Student: The target is the 16S rRNA methyltransferase RsmD: MRIVSGSYGGRPLKTLDGKTTRPTSDKVRGAMFNMIGPYFEGGRVLDLYAGSGGLSIEAISRGMESAVLVERDRRAQAIIRENIAMTKEADKFQLLAMEARQALNCVEGPFDLVFLDPPYAEQEIEDVITELCRRDLLADDVMVVCETDKAVSLPEEIAELGIWKEKLYGISKVTVYVR

The starting design is a 94-residue minibinder: MDKSQLVRVLVSSALFDIQKEKEGVTKEALEKYKQKLIKEARENGLSEEDIQKLLGVVDKAAELYEEYVKAGDPDAFTLEDRHNFIREGRRLLQ

A model of the two together, with the target as the first chain:
């Protein structure tokens, strides 16, 4: 895995060796950021299912100011810490070692960019977006980026957000909600 | 979509395409990137007047990028340069 573009472009990242989650490929991550970026001018990231931290680190590389990463798996947490350290900008990242739903009770908004890649995508994404809105955690210009299997069907609208773009990348689908 | 966010997506997309041209951006390539911006802007409801303003921003950014390429350092076009052009686009559309 390598950061695709930005200030960290070309830097290798460590990944999970086991098959506990499906990692986003460099090609899919590049295409995702071409759609939602490709560059940003500050703002805060929330990555509720962080894995190796690749999405958050890519976002910071492309101009986001800081990121909150949520990850419950201890092996993934260790990888996130190593990847953050390799950026030499660890103060831009905060790791919350807990479940995503617990993190929603602990974080402070607003967030300008949110990544959701949960294991039980359809119901969890709807519930999490509803809770993000209820807790007033989302910036007015937020993008909520959902990665699912291509067969998953997501609602056109969830709370005050609606689908802006939805694209297939191999076996994955990326859906972007905006206000 | 928020207009400020739309400006960021449109301008940064054009800048991203320009920066791929490590040996310089040809007039033909620049026109292609500008047509991509126009198509996306229209799809998101931006006025023709506003589109012309953003095309002007892209032209200025391409000129600066060409200066860095001629100096042998295309990577001198930094994140701060991108921020400045996005900010200019937003200012012009106010």
């Amino acid at each position: 895995m390598r950061i695709v573009s930005g200030s960290y472009g070309g830097r290798p990242l460590k990944t999970l060796d086991g098959k506990t989650t499906r990692p986003t490929s460099d090609k899919v991550r590049g295409a995702m950021f071409n759609m939602i970026g490709p560059y940003f001018e500050g703002g805060r990231v929330l990555d509720l299912y962080a894995g190796s931290g690749g999405l958050s680190i890519e976002a910071i590389s492309r101009g986001m100011e800081s990121a909150v990463l949520v990850e419950r798996d201890r092996r993934a947490q260790a990888i996130i810490r190593e990847n953050i350290a390799m950026t030499k900008e660890a103060d831009k990242f905060q790791l919350l070692a807990m479940e995503a739903r617990q993190a929603l009770n602990c974080v402070e908004g607003p967030f300008d960019l949110v990544f959701l890649d949960p294991p039980y995508a359809e119901q969890e994404i709807e519930d999490v977006i509803t809770e993000l809105c209820r807790r007033d955690l989302l910036a007015d210009d937020v993008m909520v980026v959902c990665e699912t299997d291509k067969a998953v069907s997501l609602p056109e609208e969830i709370a005050e957000l609606g689908i802006w773009k939805e694209k297939l990348y191999g076996i994955s689908k990326v859906t972007v909600y905006v206000r | 979509m928020d207009k400020s966010q739309l400006v960021r997506v449109l301008v940064s997309s054009a800048l991203f395409d320009i920066q791929k041209e490590k040996e310089g951006v040809t007039k033909e390539a620049l026109e292609k990137y500008k047509q991509k911006l126009i198509k996306e802007a229209r799809e998101n409801g931006l006025s023709e007047e506003d589109i012309q303003k953003l095309l002007g921003v892209v032209d200025k950014a391409a000129e600066l990028y060409e200066e860095y390429v001629k100096a042998g350092d295309p990577d001198a076009f930094t994140l701060e340069d991108r921020h400045n052009f996005i900010r200019e686009g937003r200012r012009l559309l106010q």

How does it sit?

Tutor: Binder helices 1 and 4 meet the target loop from Gly37 to Glu41, while helix 2 reaches target Trp164 and Lys165. Every structure and effect here comes from computational prediction, with nothing measured in a lab. Residues belong to the binder unless I call them the target's.

Student: What does Asp2Lys/Phe16Arg do?

Tutor: Asp2, in the opening loop, lies against like-charged target Asp141; Phe16 in helix 1 covers target Pro38 and Tyr39. Predicted affinity decreases sharply. Neither replacement keeps a steady contact, and the binder shifts. Losing the aromatic packing may outweigh any relief of charge repulsion.

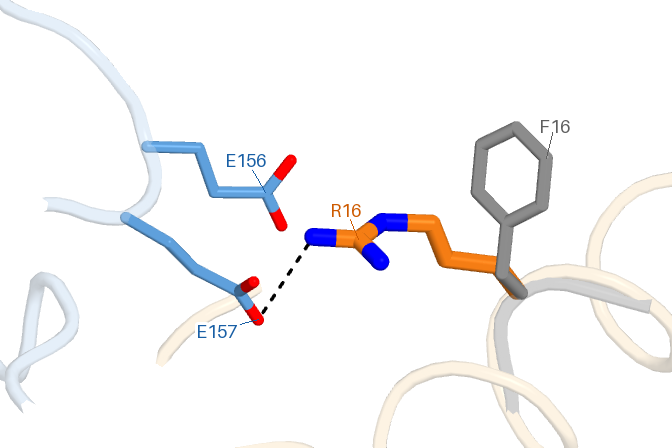
Phe16Arg near target Glu156 and Glu157, with the old binder overlaid on the new pose (old side chain gray, new orange, target blue). These views use one predicted model apiece and draw its polar contacts as dashes; a bond that most other predictions lack is treated as absent in the text.

Student: And Glu40Lys/Arg82Trp?

Tutor: Glu40 in helix 2 forms a salt bridge with target Lys165, and Arg82 in helix 4 rests on target Tyr39. Computed binding goes far down. Trp82 touches target Gly6 and Tyr39, but Lys40 has no steady partner. The broken charge pair is a plausible cause, though the bulky tryptophan may contribute.

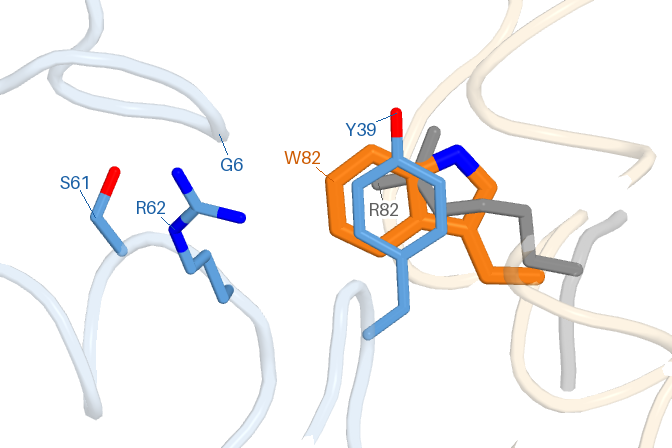
Arg82Trp with target Gly6, Tyr39, Ser61 and Arg62.

Student: What about Leu79Pro/Ile86Glu?

Tutor: Both sit in helix 4, where Leu79 grazes target Phe40, Arg62 and Gly63, and Ile86 brushes target Glu41. This step is predicted to destabilize the complex severely, leaving no reliable pose. Proline could distort the helix, and glutamate could repel target Glu41.

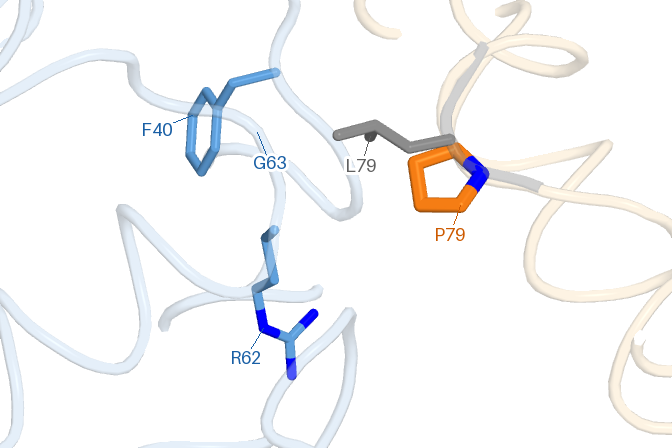
Leu79Pro overlaid on the earlier pose, with target Phe40, Arg62 and Gly63.

Student: How does Asp2Lys/Ser12Lys fare?

Tutor: Asp2 neighbors target Asp141, while Ser12 in helix 1 hydrogen-bonds to the backbone of target Gly37 and touches target Tyr39. Predicted affinity decreases greatly, and the binder's placement becomes uncertain. Lysine is probably too long for serine's spot against the loop.

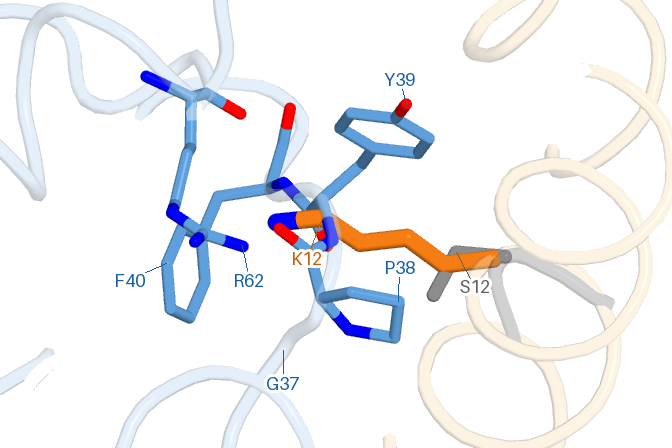
Ser12Lys overlaid on the earlier pose, with target Gly37 through Phe40.

Student: And Asp2Ala/Arg90Tyr?

Tutor: Asp2 again faces target Asp141, and Arg90 in helix 4 makes a salt bridge with target Glu41. Computed binding goes up, so this becomes the parent sequence, the basis for further mutation and comparison. Ala2 and Tyr90 only skim those partners. Val9 now meets target Trp164, Ile86 meets target Glu41, and His83 moves its hydrogen bond from the target's Phe40 backbone to its Glu41. Removing an acid beside an acid may help, but the two mutations aren't separated.

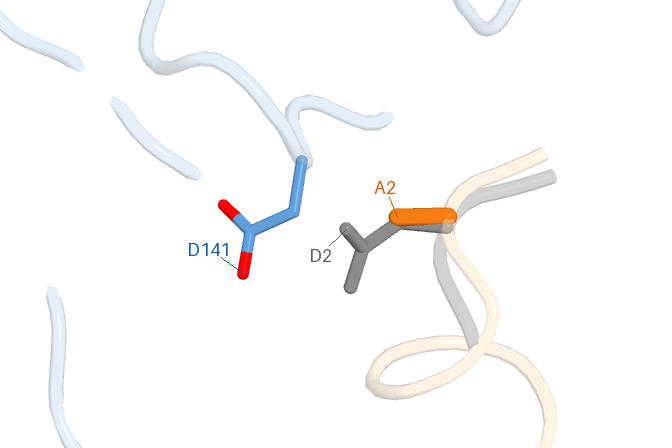
Asp2Ala with target Asp141.

Student: What happens with Arg8Asn/Ser12Leu?

Tutor: Arg8 in helix 1 hydrogen-bonds to the target backbone at Ile36 and Tyr39 and lies against target Phe40 and Glu41. Ser12 bonds to target Gly37. The pair is predicted to destabilize the complex greatly, and no dependable pose emerges. Asparagine probably lacks arginine's reach, and leucine has no hydroxyl to replace serine's.

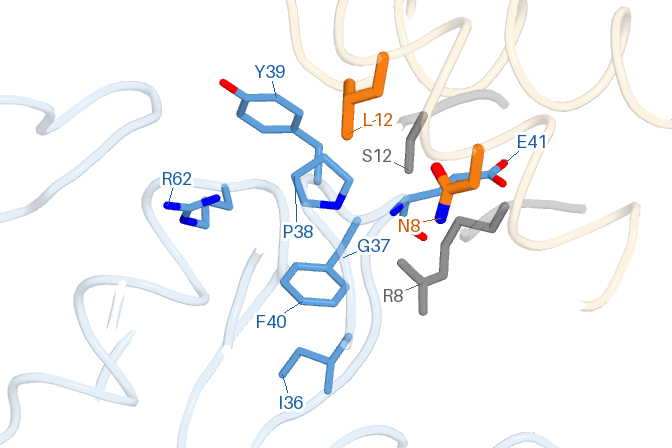
Arg8Asn/Ser12Leu with target Ile36 through Glu41.

Student: And Arg8His/His83Asn?

Tutor: Arg8 holds that same backbone, and His83 in helix 4 hydrogen-bonds to target Glu41. Computed binding goes down steeply. The pose is too uncertain to read contacts from, but histidine, shorter and mostly neutral, seems a poor substitute for arginine.

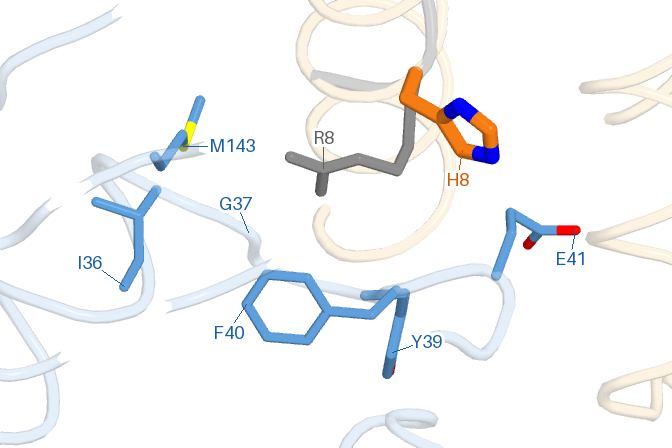
Arg8His overlaid on the earlier pose, with target Ile36, Tyr39, Phe40 and Glu41.

Student: What about Arg8Lys/Arg82Leu?

Tutor: Arg8 bonds to target Ile36 and Tyr39, and Arg82 leans on that tyrosine. There is a large decrease in predicted affinity. Leu82 still touches target Tyr39, but Lys8 merely rests on target Phe40, without the backbone bonds. This suggests that position 8 needs arginine's branched array of hydrogen-bond donors as well as any benefit from its charge.

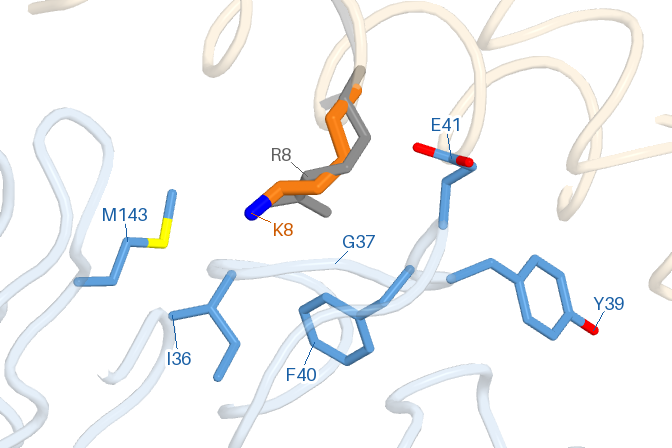
Arg8Lys with target Ile36, Tyr39, Phe40 and Glu41.

Student: How does Arg87Glu/Tyr90Arg compare?

Tutor: Arg87 in helix 4 has no steady target contact, and Tyr90 hardly reaches target Glu41. This step is predicted to stabilize the complex and becomes the parent sequence. Arg90 restores the salt bridge to target Glu41, and Arg8 regains a bond to the backbone of target Gly37. The bridge plausibly helps; Glu87 sits near like-charged target Glu41, so its contacts suggest no benefit of its own.

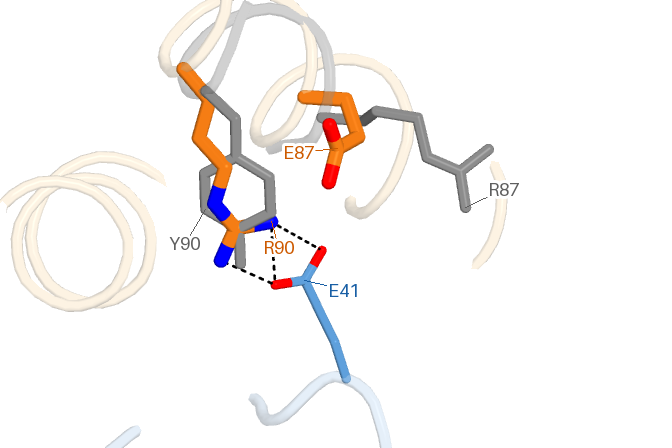
Arg87Glu/Tyr90Arg with target Glu41.

Student: And Ser13Asp/Arg90Glu?

Tutor: Ser13 in helix 1 touches target Pro38, and Arg90 pairs with target Glu41. Computed binding goes far down, with no trustworthy pose. Glu90 would turn attraction into repulsion, and Asp13 may press a charge against a nonpolar ring.

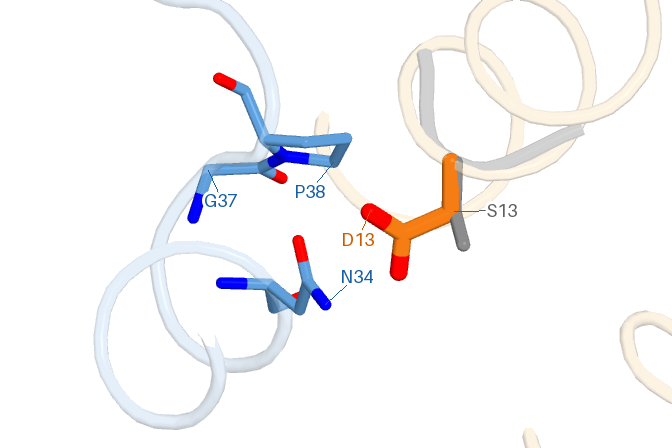
Ser13Asp overlaid on the earlier pose, with target Asn34, Gly37 and Pro38.

Student: What does Gln5Val/Phe16Arg do?

Tutor: Gln5 in helix 1 hydrogen-bonds to the backbone of target Asp141 and lies on target Met143. Phe16 covers target Ser5, Pro38 and Tyr39. Predicted affinity decreases sharply, and the binder cannot be placed reliably. Valine's side chain cannot hydrogen-bond, and arginine probably fits the target's rings less well than phenylalanine.

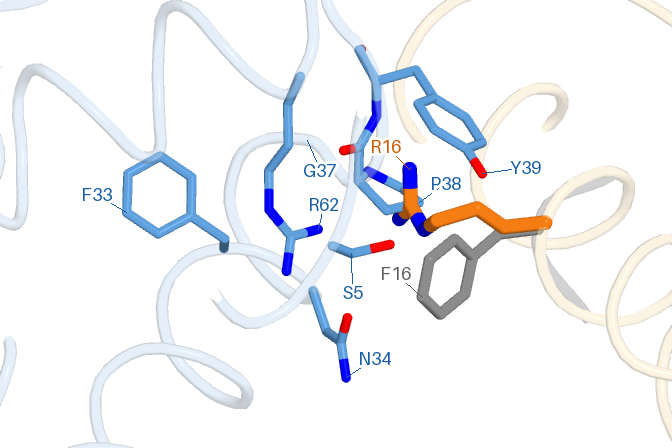
Phe16Arg overlaid on the earlier pose, with target Ser5, Pro38 and Tyr39.

Student: What about Arg82Ile/Arg90Lys?

Tutor: Arg82 contacts target Tyr39, and Arg90 bridges to target Glu41. Predicted affinity increases, making this the parent sequence. Both replacements keep those interactions. Leu79 now settles against target Tyr39, Gln19 hydrogen-bonds to it, and Ser12 touches target Pro38, although the bonds from Arg8 to target Gly37 and His83 to target Glu41 disappear. A snugger fit around the tyrosine may explain the gain, which neither mutation can claim alone.

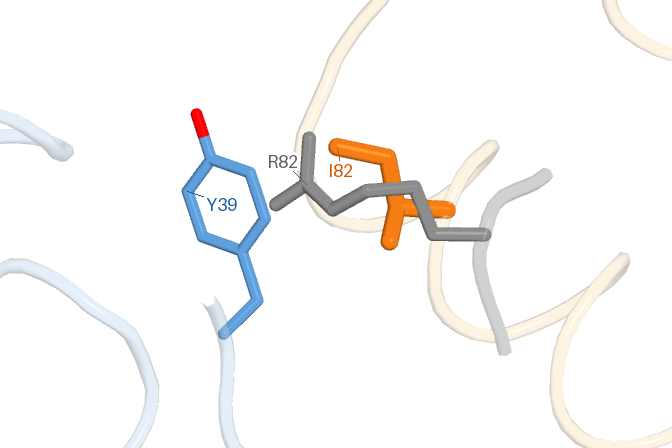
Arg82Ile with target Tyr39.

Student: And Gln5Asn/Glu40Trp?

Tutor: Gln5 engages target Asp141 and Met143, while Glu40 pairs with target Lys165. Computed binding goes down. Asn5 preserves glutamine's contacts, Trp40 lies against the lysine without a salt bridge, and Phe16 loses touch with target Ser5. The missing charge pair is the likeliest cost.

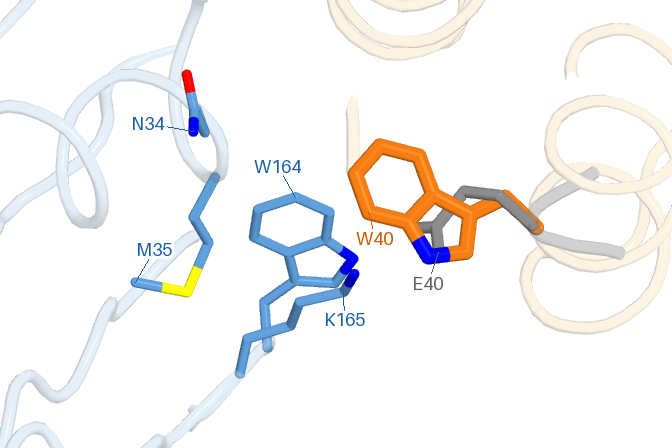
Glu40Trp with target Asn34, Met35, Trp164 and Lys165.

Student: How does Ser12Arg/Glu67Lys fare?

Tutor: Ser12 nestles against target Gly37, Pro38 and Tyr39; Glu67 in helix 3 has no steady target partner. The step is predicted to destabilize the complex severely, leaving the pose unresolved. Crowding at position 12 is again plausible, though an effect of the charge reversal cannot be excluded.

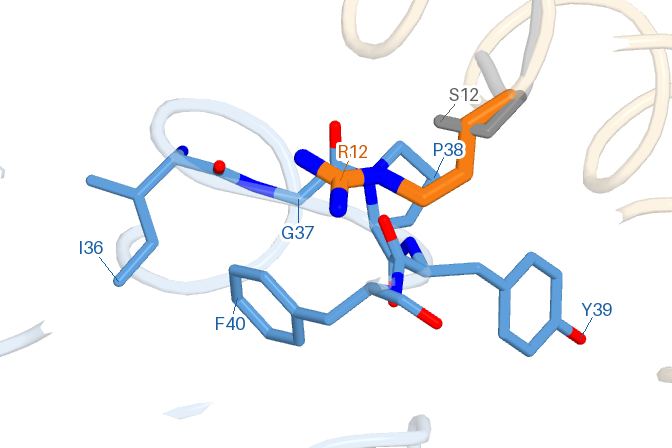
Ser12Arg overlaid on the earlier pose, with target Ile36 through Phe40.

Student: What about Gln5Lys/Ser12Ile?

Tutor: Both original residues hydrogen-bond to the target backbone, Gln5 at target Asp141 and Ser12 at target Gly37. Predicted affinity decreases greatly, and no convincing pose remains. Both bonds may be lost, and branched isoleucine probably crowds the loop.

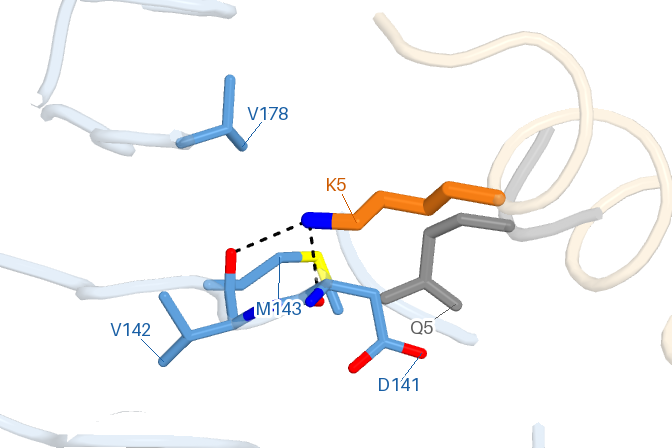
Gln5Lys with target Asp141, Val142, Met143 and Val178.

Student: Which design ranks best overall?

Tutor: The one carrying Asp2Ala/Arg82Ile/Arg87Glu/Arg90Lys relative to the start. Its interface is confidently modelled, and its computed binding is far higher. Its sequence is: MAKSQLVRVLVSSALFDIQKEKEGVTKEALEKYKQKLIKEARENGLSEEDIQKLLGVVDKAAELYEEYVKAGDPDAFTLEDIHNFIEEGKRLLQ

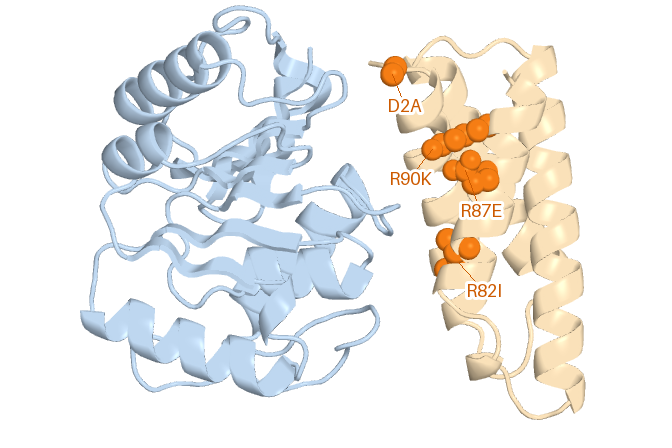
The final complex, with the target pale blue, the binder pale orange and side chains differing from the start as orange spheres.

Student: So what does this target want from a binder?

Tutor: The predictions favor a helix that hydrogen-bonds to the target's exposed backbone, with arginine at 8, a small serine at 12 and an amide such as glutamine at 5. They also favor enclosing target Pro38 and Tyr39 with small Ser13, aromatic Phe16, aliphatic Leu79 and Ile82, and a hydrogen bond from Gln19. His83 bonds to the backbone of target Phe40, while Met1, Val9 and Asn44 engage target Trp164.

Around that core, the preferred charges are an acid at 40 for target Lys165, lysine or arginine at 90 for target Glu41, and a neutral alanine at 2 beside target Asp141. Because mutations came in pairs, each preference is an inference. With that caution, the predictions argue against replacing Arg8, enlarging Ser12, putting charge at 13 or 16, removing the acid at 40, placing proline at 79, or adding acids at 86 or 90.